# Minibinder mutants against pyrimidine dimer DNA glycosylase

Target, pyrimidine dimer DNA glycosylase: MRMWLVPPSHMCRKHLLGEHVELHMLLGTLKKGKSITGFLSGGLIDPCRMYKRHGELVREMERRGYAHNSPLTEEECTEALRDYDCSTAHIDINANALELRRRCRECARLIPPEAVQS

Starting binder: QNELHLSLAKYFMEALELFREEEDENFDRLEEAIEKYYYATRAGASKEELDRLFDETIKAFKEFLDQ

Predicted structure:
């Protein structure tokens, strides 16, 4: 599971829809009480940003005309995270943007060079 | 519980259709995992079986999305 946190408009269709799926998987994993420690230590997820990020992805999906019914409510996220310490996550968004440009030709076209600094 | 798994399985079936036209060798594995999970939720499989099938679906998505 991985949260990119790159501006959704900079992500190709596959990566945009992919991160949307990964947030639902993250919520499901949390609701099952399964450990997420490996994803946290790898800098891959920030669970406390899940609800806000989901909304960002949905707004871009709507702008592009990707229709689907996939509610993810603030109440669900709050309950799933009630015992989670939000200070334990760290995501390097610039590193994520670099990785998207490296692995994906379409994301490389969408992410302007000035959005990635180093 | 069953409500959690049913809602997740329905979501995964919808997501599968969004990815169907992607030319990807891992799509068939993803389709198989999602369908198995979905039909098991509809059949009222045990919590333990549904937890296992959810984890298998996550693994299939990881293989599909991480290439």
């Amino acid at each position: 599971m991985r949260m990119w946190l790159v501006p959704p408009s900079h992500m190709c269709r596959k990566h945009l829809l992919g991160e949307h799926v990964e947030l639902h998987m993250l919520l499901g994993t949390l609701k099952k009480g399964k450990s997420i420690t490996g994803f946290l230590s790898g800098g891959l997820i920030d669970p406390c940003r899940m609800y806000k990020r989901h909304g960002e992805l949905v707004r871009e999906m709507e702008r592009r005309g990707y229709a689907h019914n996939s509610p993810l409510t603030e109440e669900e996220c709050t309950e799933a995270l009630r015992d989670y310490d939000c200070s334990t996550a760290h995501i390097d968004i610039n590193a994520n943007a670099l990785e998207l440009r490296r692995r994906c030709r379409e994301c490389a076209r969408l992410i302007p060079p000035e959005a990635v600094q180093s | 519980q069953n409500e959690l798994h049913l809602s997740l399985a329905k979501y995964f079936m919808e997501a599968l259709e969004l990815f169907r036209e992607e030319e990807d060798e891992n799509f068939d594995r993803l389709e198989e995992a999602i369908e198995k999970y979905y039909y098991a939720t509809r059949a009222g499989a045990s919590k333990e079986e549904l937890d296992r099938l959810f984890d298998e679906t996550i693994k299939a998505f990881k293989e599909f999305l991480d290439q």

All structures and binding outcomes here were predicted computationally, and none was measured.

## Helix 1 against target H20 to M25

The first mutant carried F12V, replacing a binder ring that rested on target M25. The predicted verdict was destabilizing for binding, so the starting design remained the running best. V12 only grazed target V21, and binder Y11 lost its hydrogen bonds to the target backbone. Valine was probably too short to cover the methionine.

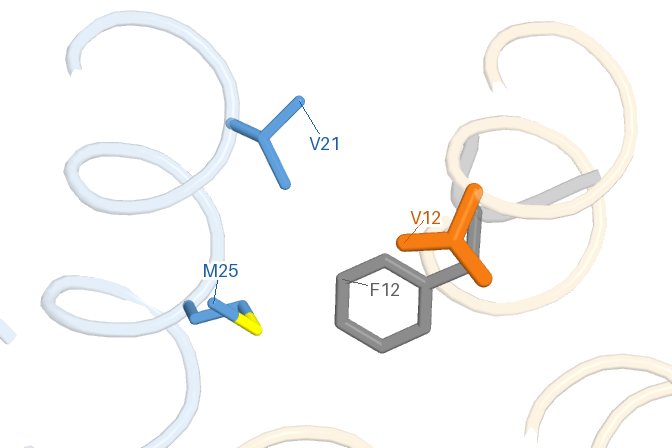
F12V beside target V21 and M25, with the old side chain in gray, the new one in orange and target residues in blue. Dashes in these pictures mark polar contacts in a single prediction; the text follows the consensus of the predictions, so the two can differ.

Y11S and F12W came together. Binder Y11 had lain against target H20, V21, H24 and S70, hydrogen bonding to H20 and to the backbone of H20 and V21, while F12 met M25. Predicted binding strength shrank sharply. S11 reached only target S70, with a hydrogen bond, and W12 touched V21 and M25. Stripping the ring from that broad patch was a likely cost, though the bulkier tryptophan may have contributed.

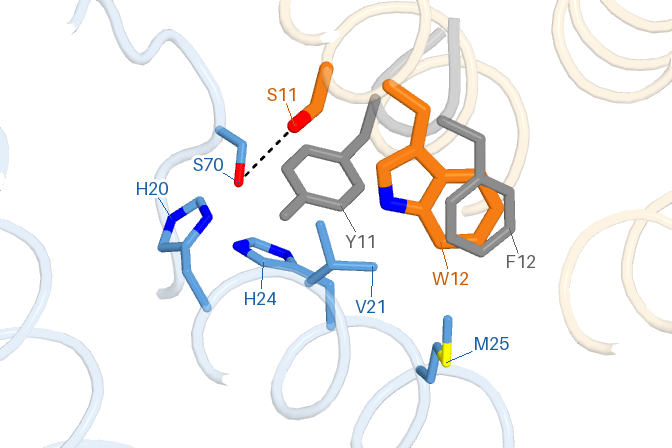
Y11S and F12W with target H20, V21, H24, M25 and S70.

Y11Q replaced the same tyrosine and was paired with D66H in helix 3, where the aspartate had just brushed target R103. Set against the running best, this mutant was indistinguishable in modelled binding and was not kept. Q11 hydrogen bonded to target H24 and touched S70. H66 lay against target R2 and W4 and hydrogen bonded to E22 and R103, possibly offsetting the missing ring.

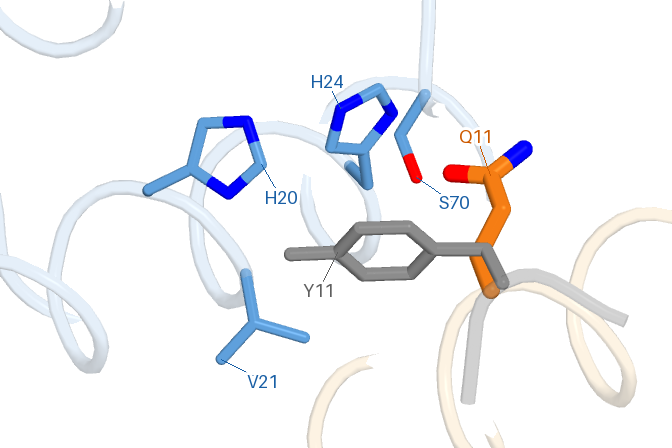
Y11Q with target H20, V21, H24 and S70.

Another mutant combined Y11R, again removing the ring from target H20, V21, H24 and S70, with E22L in a binder loop, where the glutamate had hardly reached target K14. The pair was predicted to be neutral for binding and was set aside. R11 retained contact with target H24 and S70, and L22 settled against R13 and K14. A long side chain may have partly stood in for tyrosine, or the leucine may have masked a loss.

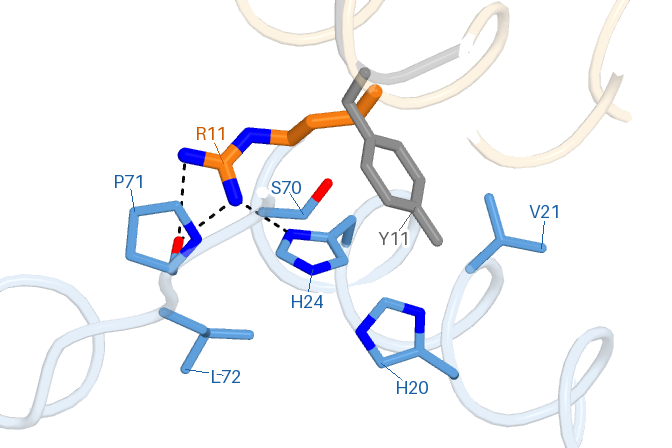
Y11R among target H20, V21, H24, S70, P71 and L72.

## Helix 1 along target K14 to H24

F19I changed a binder ring that spanned target K14, L17 and V21. Computed binding strength fell. I19 touched only L17, and binder Y11 lost its hydrogen bond to the backbone of target H20. Isoleucine branches close to the backbone, which may have fitted poorly at this helical position.

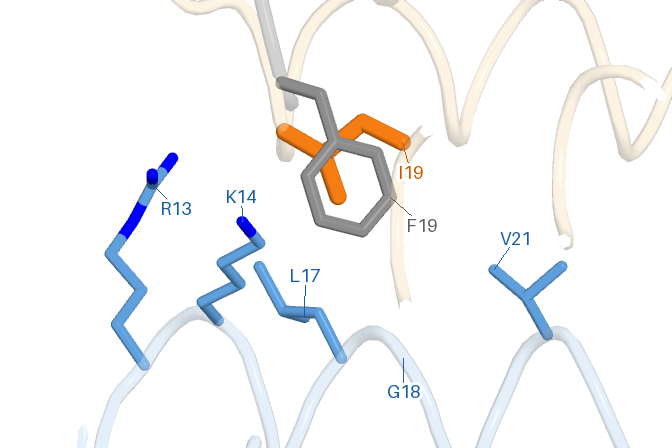
F19I with target R13, K14, L17, G18 and V21.

F19M replaced the same ring over target K14, L17 and V21. Predicted binding was on a par with the running best, which stayed in place. M19 also touched only L17, while binder D66 gained a salt bridge to target R103. The reduced reach alone therefore did not explain the isoleucine result, and methionine's flexible, unbranched chain may have been easier to accommodate.

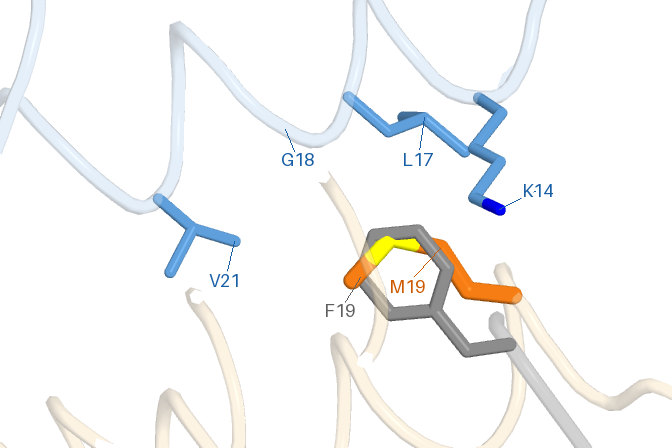
F19M with target K14, L17, G18 and V21.

Y11F removed only the hydroxyl from the binder tyrosine that hydrogen bonded to target H20 and the nearby backbone. The mutation was predicted to stabilize binding, and this mutant became the running best. F11 still lay against target H20, V21, H24 and S70, and binder E14 gained a hydrogen bond to S70. The ring apparently supplied what mattered, and the hydroxyl's bonds may not have repaid the cost of taking it out of water.

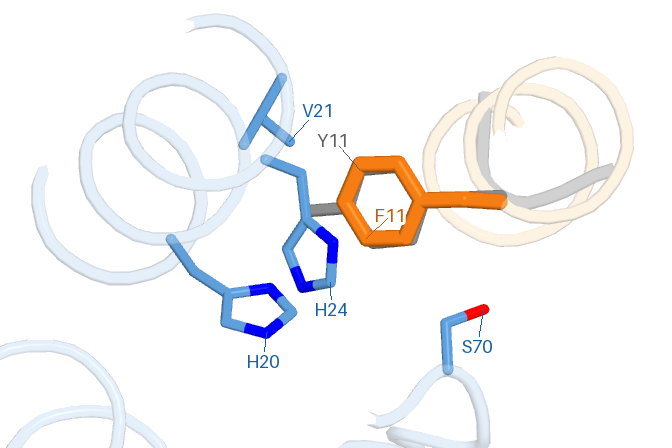
Y11F with target H20, V21, H24 and S70.

## Helix 3 against target M25 to K32

D51Y and F54K were made together on the Y11F background. Binder D51 had held target K32 through a salt bridge and a backbone hydrogen bond, and F54 had covered G28 and K32. Expected binding strength dropped steeply. The mutant could not be placed reliably on the target, so its contacts were unknown. Removing an acid and adding a lysine beside K32 plausibly turned attraction into repulsion, but neither mutation was tested alone.

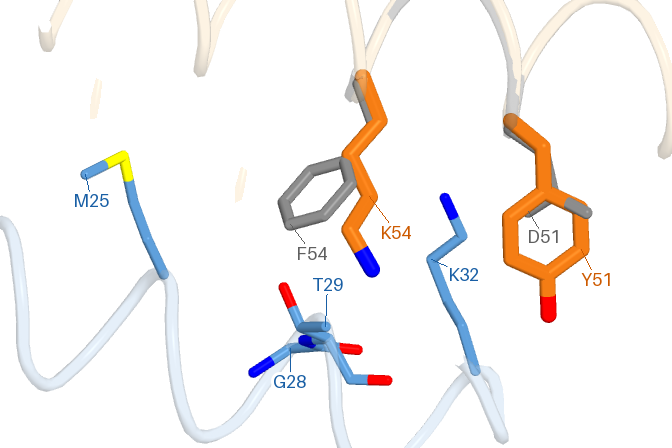
D51Y and F54K, laid onto the earlier design's pose, with target M25, G28, T29 and K32.

I58M altered a binder residue that sat on target M25. Compared with the running best, modelled binding was essentially the same, and the mutation was not retained. M58 still met M25, suggesting that either nonpolar chain could serve. The hydrogen bond from binder E14 to target S70 disappeared without evident cost.

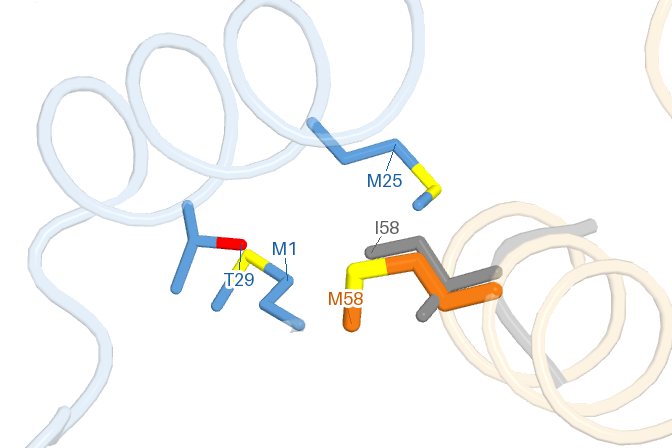
I58M with target M1, M25 and T29.

## The edge near target S70

E14I and E21D were combined. Binder E14 had hydrogen bonded to target S70, whereas E21, in the loop, had no lasting target contact. The prediction was destabilizing for binding. I14 just skimmed target N69, and D21 likewise made no stable contact. The contacts did not explain the decline, since the I58M mutant had shed the same hydrogen bond harmlessly.

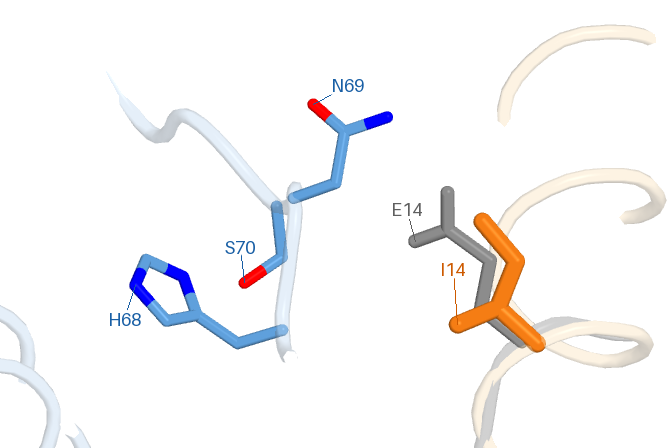
E14I with target H68, N69 and S70.

## Helices 1 and 3 over target G18 to G28

F61D put an acid in place of a binder ring that lay on target V21 and M25. Predicted binding weakened. D61 still touched M25 but sat close to the like charge of target E22, and binder D55 lost its salt bridge to K32. Repulsion and poorer cover of the nonpolar patch probably both counted.

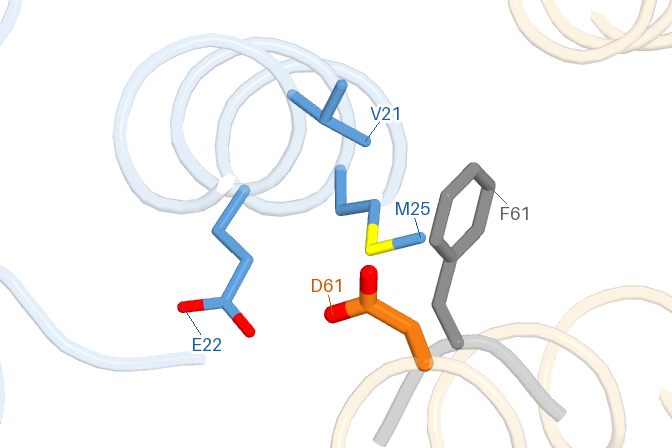
F61D with target V21, E22 and M25.

L8Y enlarged a binder residue that rested on target G28. Its computed binding could not be told apart from that of the running best, and leucine stayed. Y8 lay against target H24 and G28 and hydrogen bonded to their backbone, while binder E14 lost its bond to S70. As at binder position 11, a tyrosine's extra hydrogen bonds brought no evident advantage.

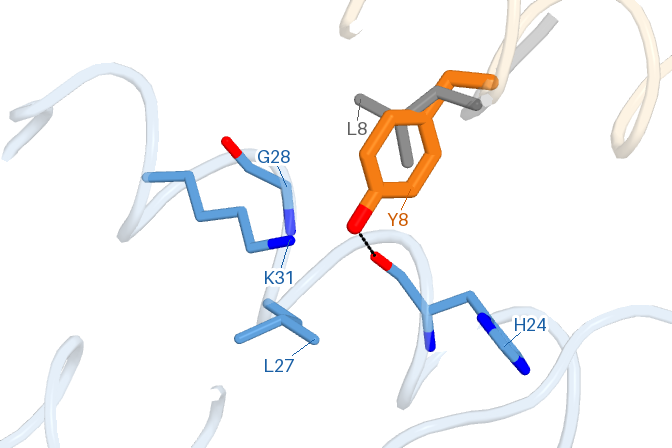
L8Y with target H24, L27, G28 and K31.

E22F and F61H arrived as a pair. Binder E22 had no persistent target contact in the running best, and F61 lay on target V21 and M25. The predicted verdict was stabilizing for binding, making this mutant the running best, with Y11F carried along. F22 lay against target R13 and K14. H61 kept V21 and M25, added G18, and hydrogen bonded to target E22.

Histidine offered a ring together with a partner for the acid that aspartate had probably repelled. Phenylalanine could shelter the long carbon chains of arginine and lysine. Either mutation, or both, may have produced the gain.

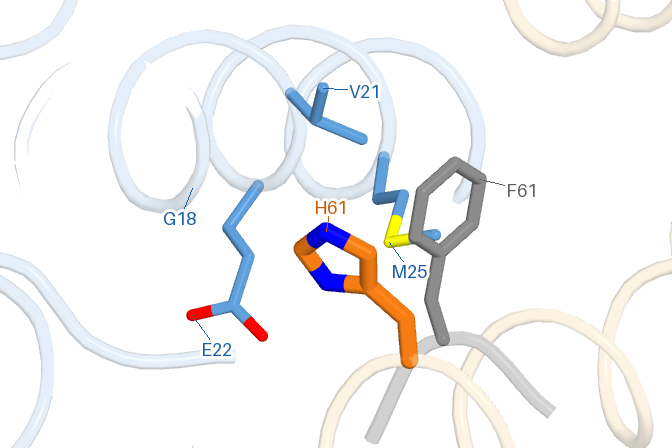
F61H with target G18, V21, E22 and M25.

## Helix 1 from target R13 to M25, and helix 3 near K34

L18M changed a binder residue that touched target L17 and made a backbone hydrogen bond to R13. Predicted binding strength held steady, and the running best was unchanged. M18 kept the L17 contact without the hydrogen bond, suggesting that nonpolar cover was enough here.

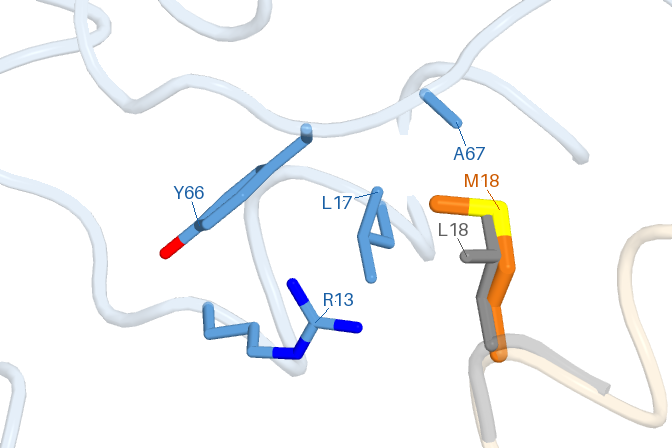
L18M with target R13, L17, Y66 and A67.

F11V and F12Y altered neighbouring binder rings, with F11 lying on target H20, V21, H24 and S70, and F12 on V21 and M25. Against the running best, modelled binding was far inferior. V11 touched target V21, H24 and M25 but no longer H20 or S70, while Y12 kept the contacts of F12. Binder F19, D51 and F54 also lost contacts, hinting that the helices had shifted. As with Y11S and F12W, a small residue at 11 came with a larger one at 12, so their effects could not be separated.

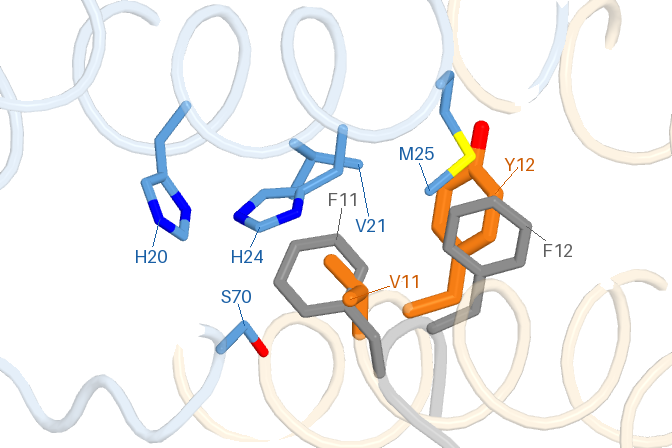
F11V and F12Y with target H20, V21, H24, M25 and S70.

F19L was paired with D55F. Binder F19 had covered target L17, G18 and V21, and D55 had formed salt bridges to K32 and K34. The combination was computed to be neutral for binding and was not adopted. L19 touched only target L17, as methionine had, and F55 lay against T29 and K34. That new packing may have made up for the lost salt bridges.

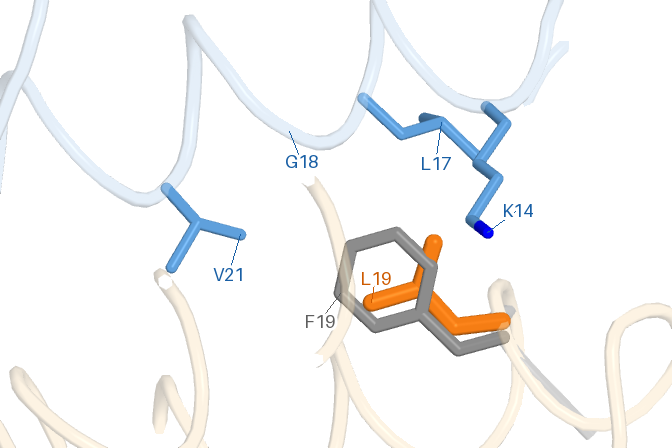
F19L with target K14, L17, G18 and V21.

## What the target favored

The best design overall carried Y11F, E22F and F61H. It was predicted to bind better than the start, with a confidently modelled interface.

Final binder: QNELHLSLAKFFMEALELFREFEDENFDRLEEAIEKYYYATRAGASKEELDRLFDETIKAHKEFLDQ

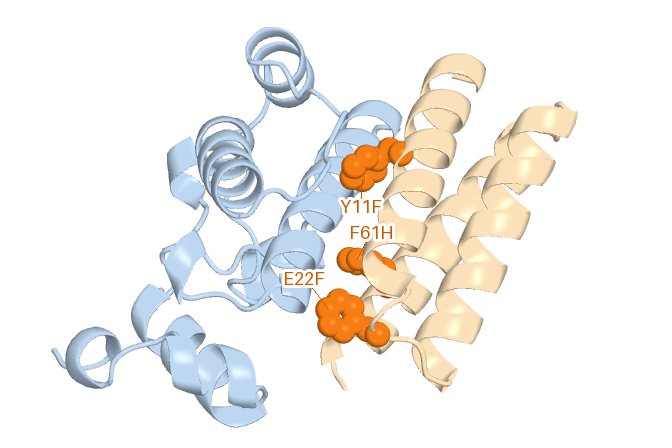
The whole final complex, with the target in pale blue, the binder in pale orange and side chains differing from the start as orange spheres.

The predictions favored broad nonpolar cover of target H20, V21, H24 and M25, with phenylalanine at binder positions 11 and 12. Long polar residues at 11 were tolerated alongside other mutations. Valine at 12 was unfavorable, and a short residue at 11 with an enlarged 12 was much more so. Binder 19, over target L17, accepted phenylalanine, methionine or, in a paired mutant, leucine, but fared worse with isoleucine. Positions 18 and 58 accepted methionine, and position 8 tyrosine.

Around that core, the predictions favored histidine at binder 61, facing target E22, together with phenylalanine at binder 22 against target R13 and K14. They argued against an acid at 61, and for keeping the acidic D51 and aromatic F54 beside target K32 rather than a pair that brought in positive charge. Extra hydrogen bonds alone were a poor guide to predicted binding.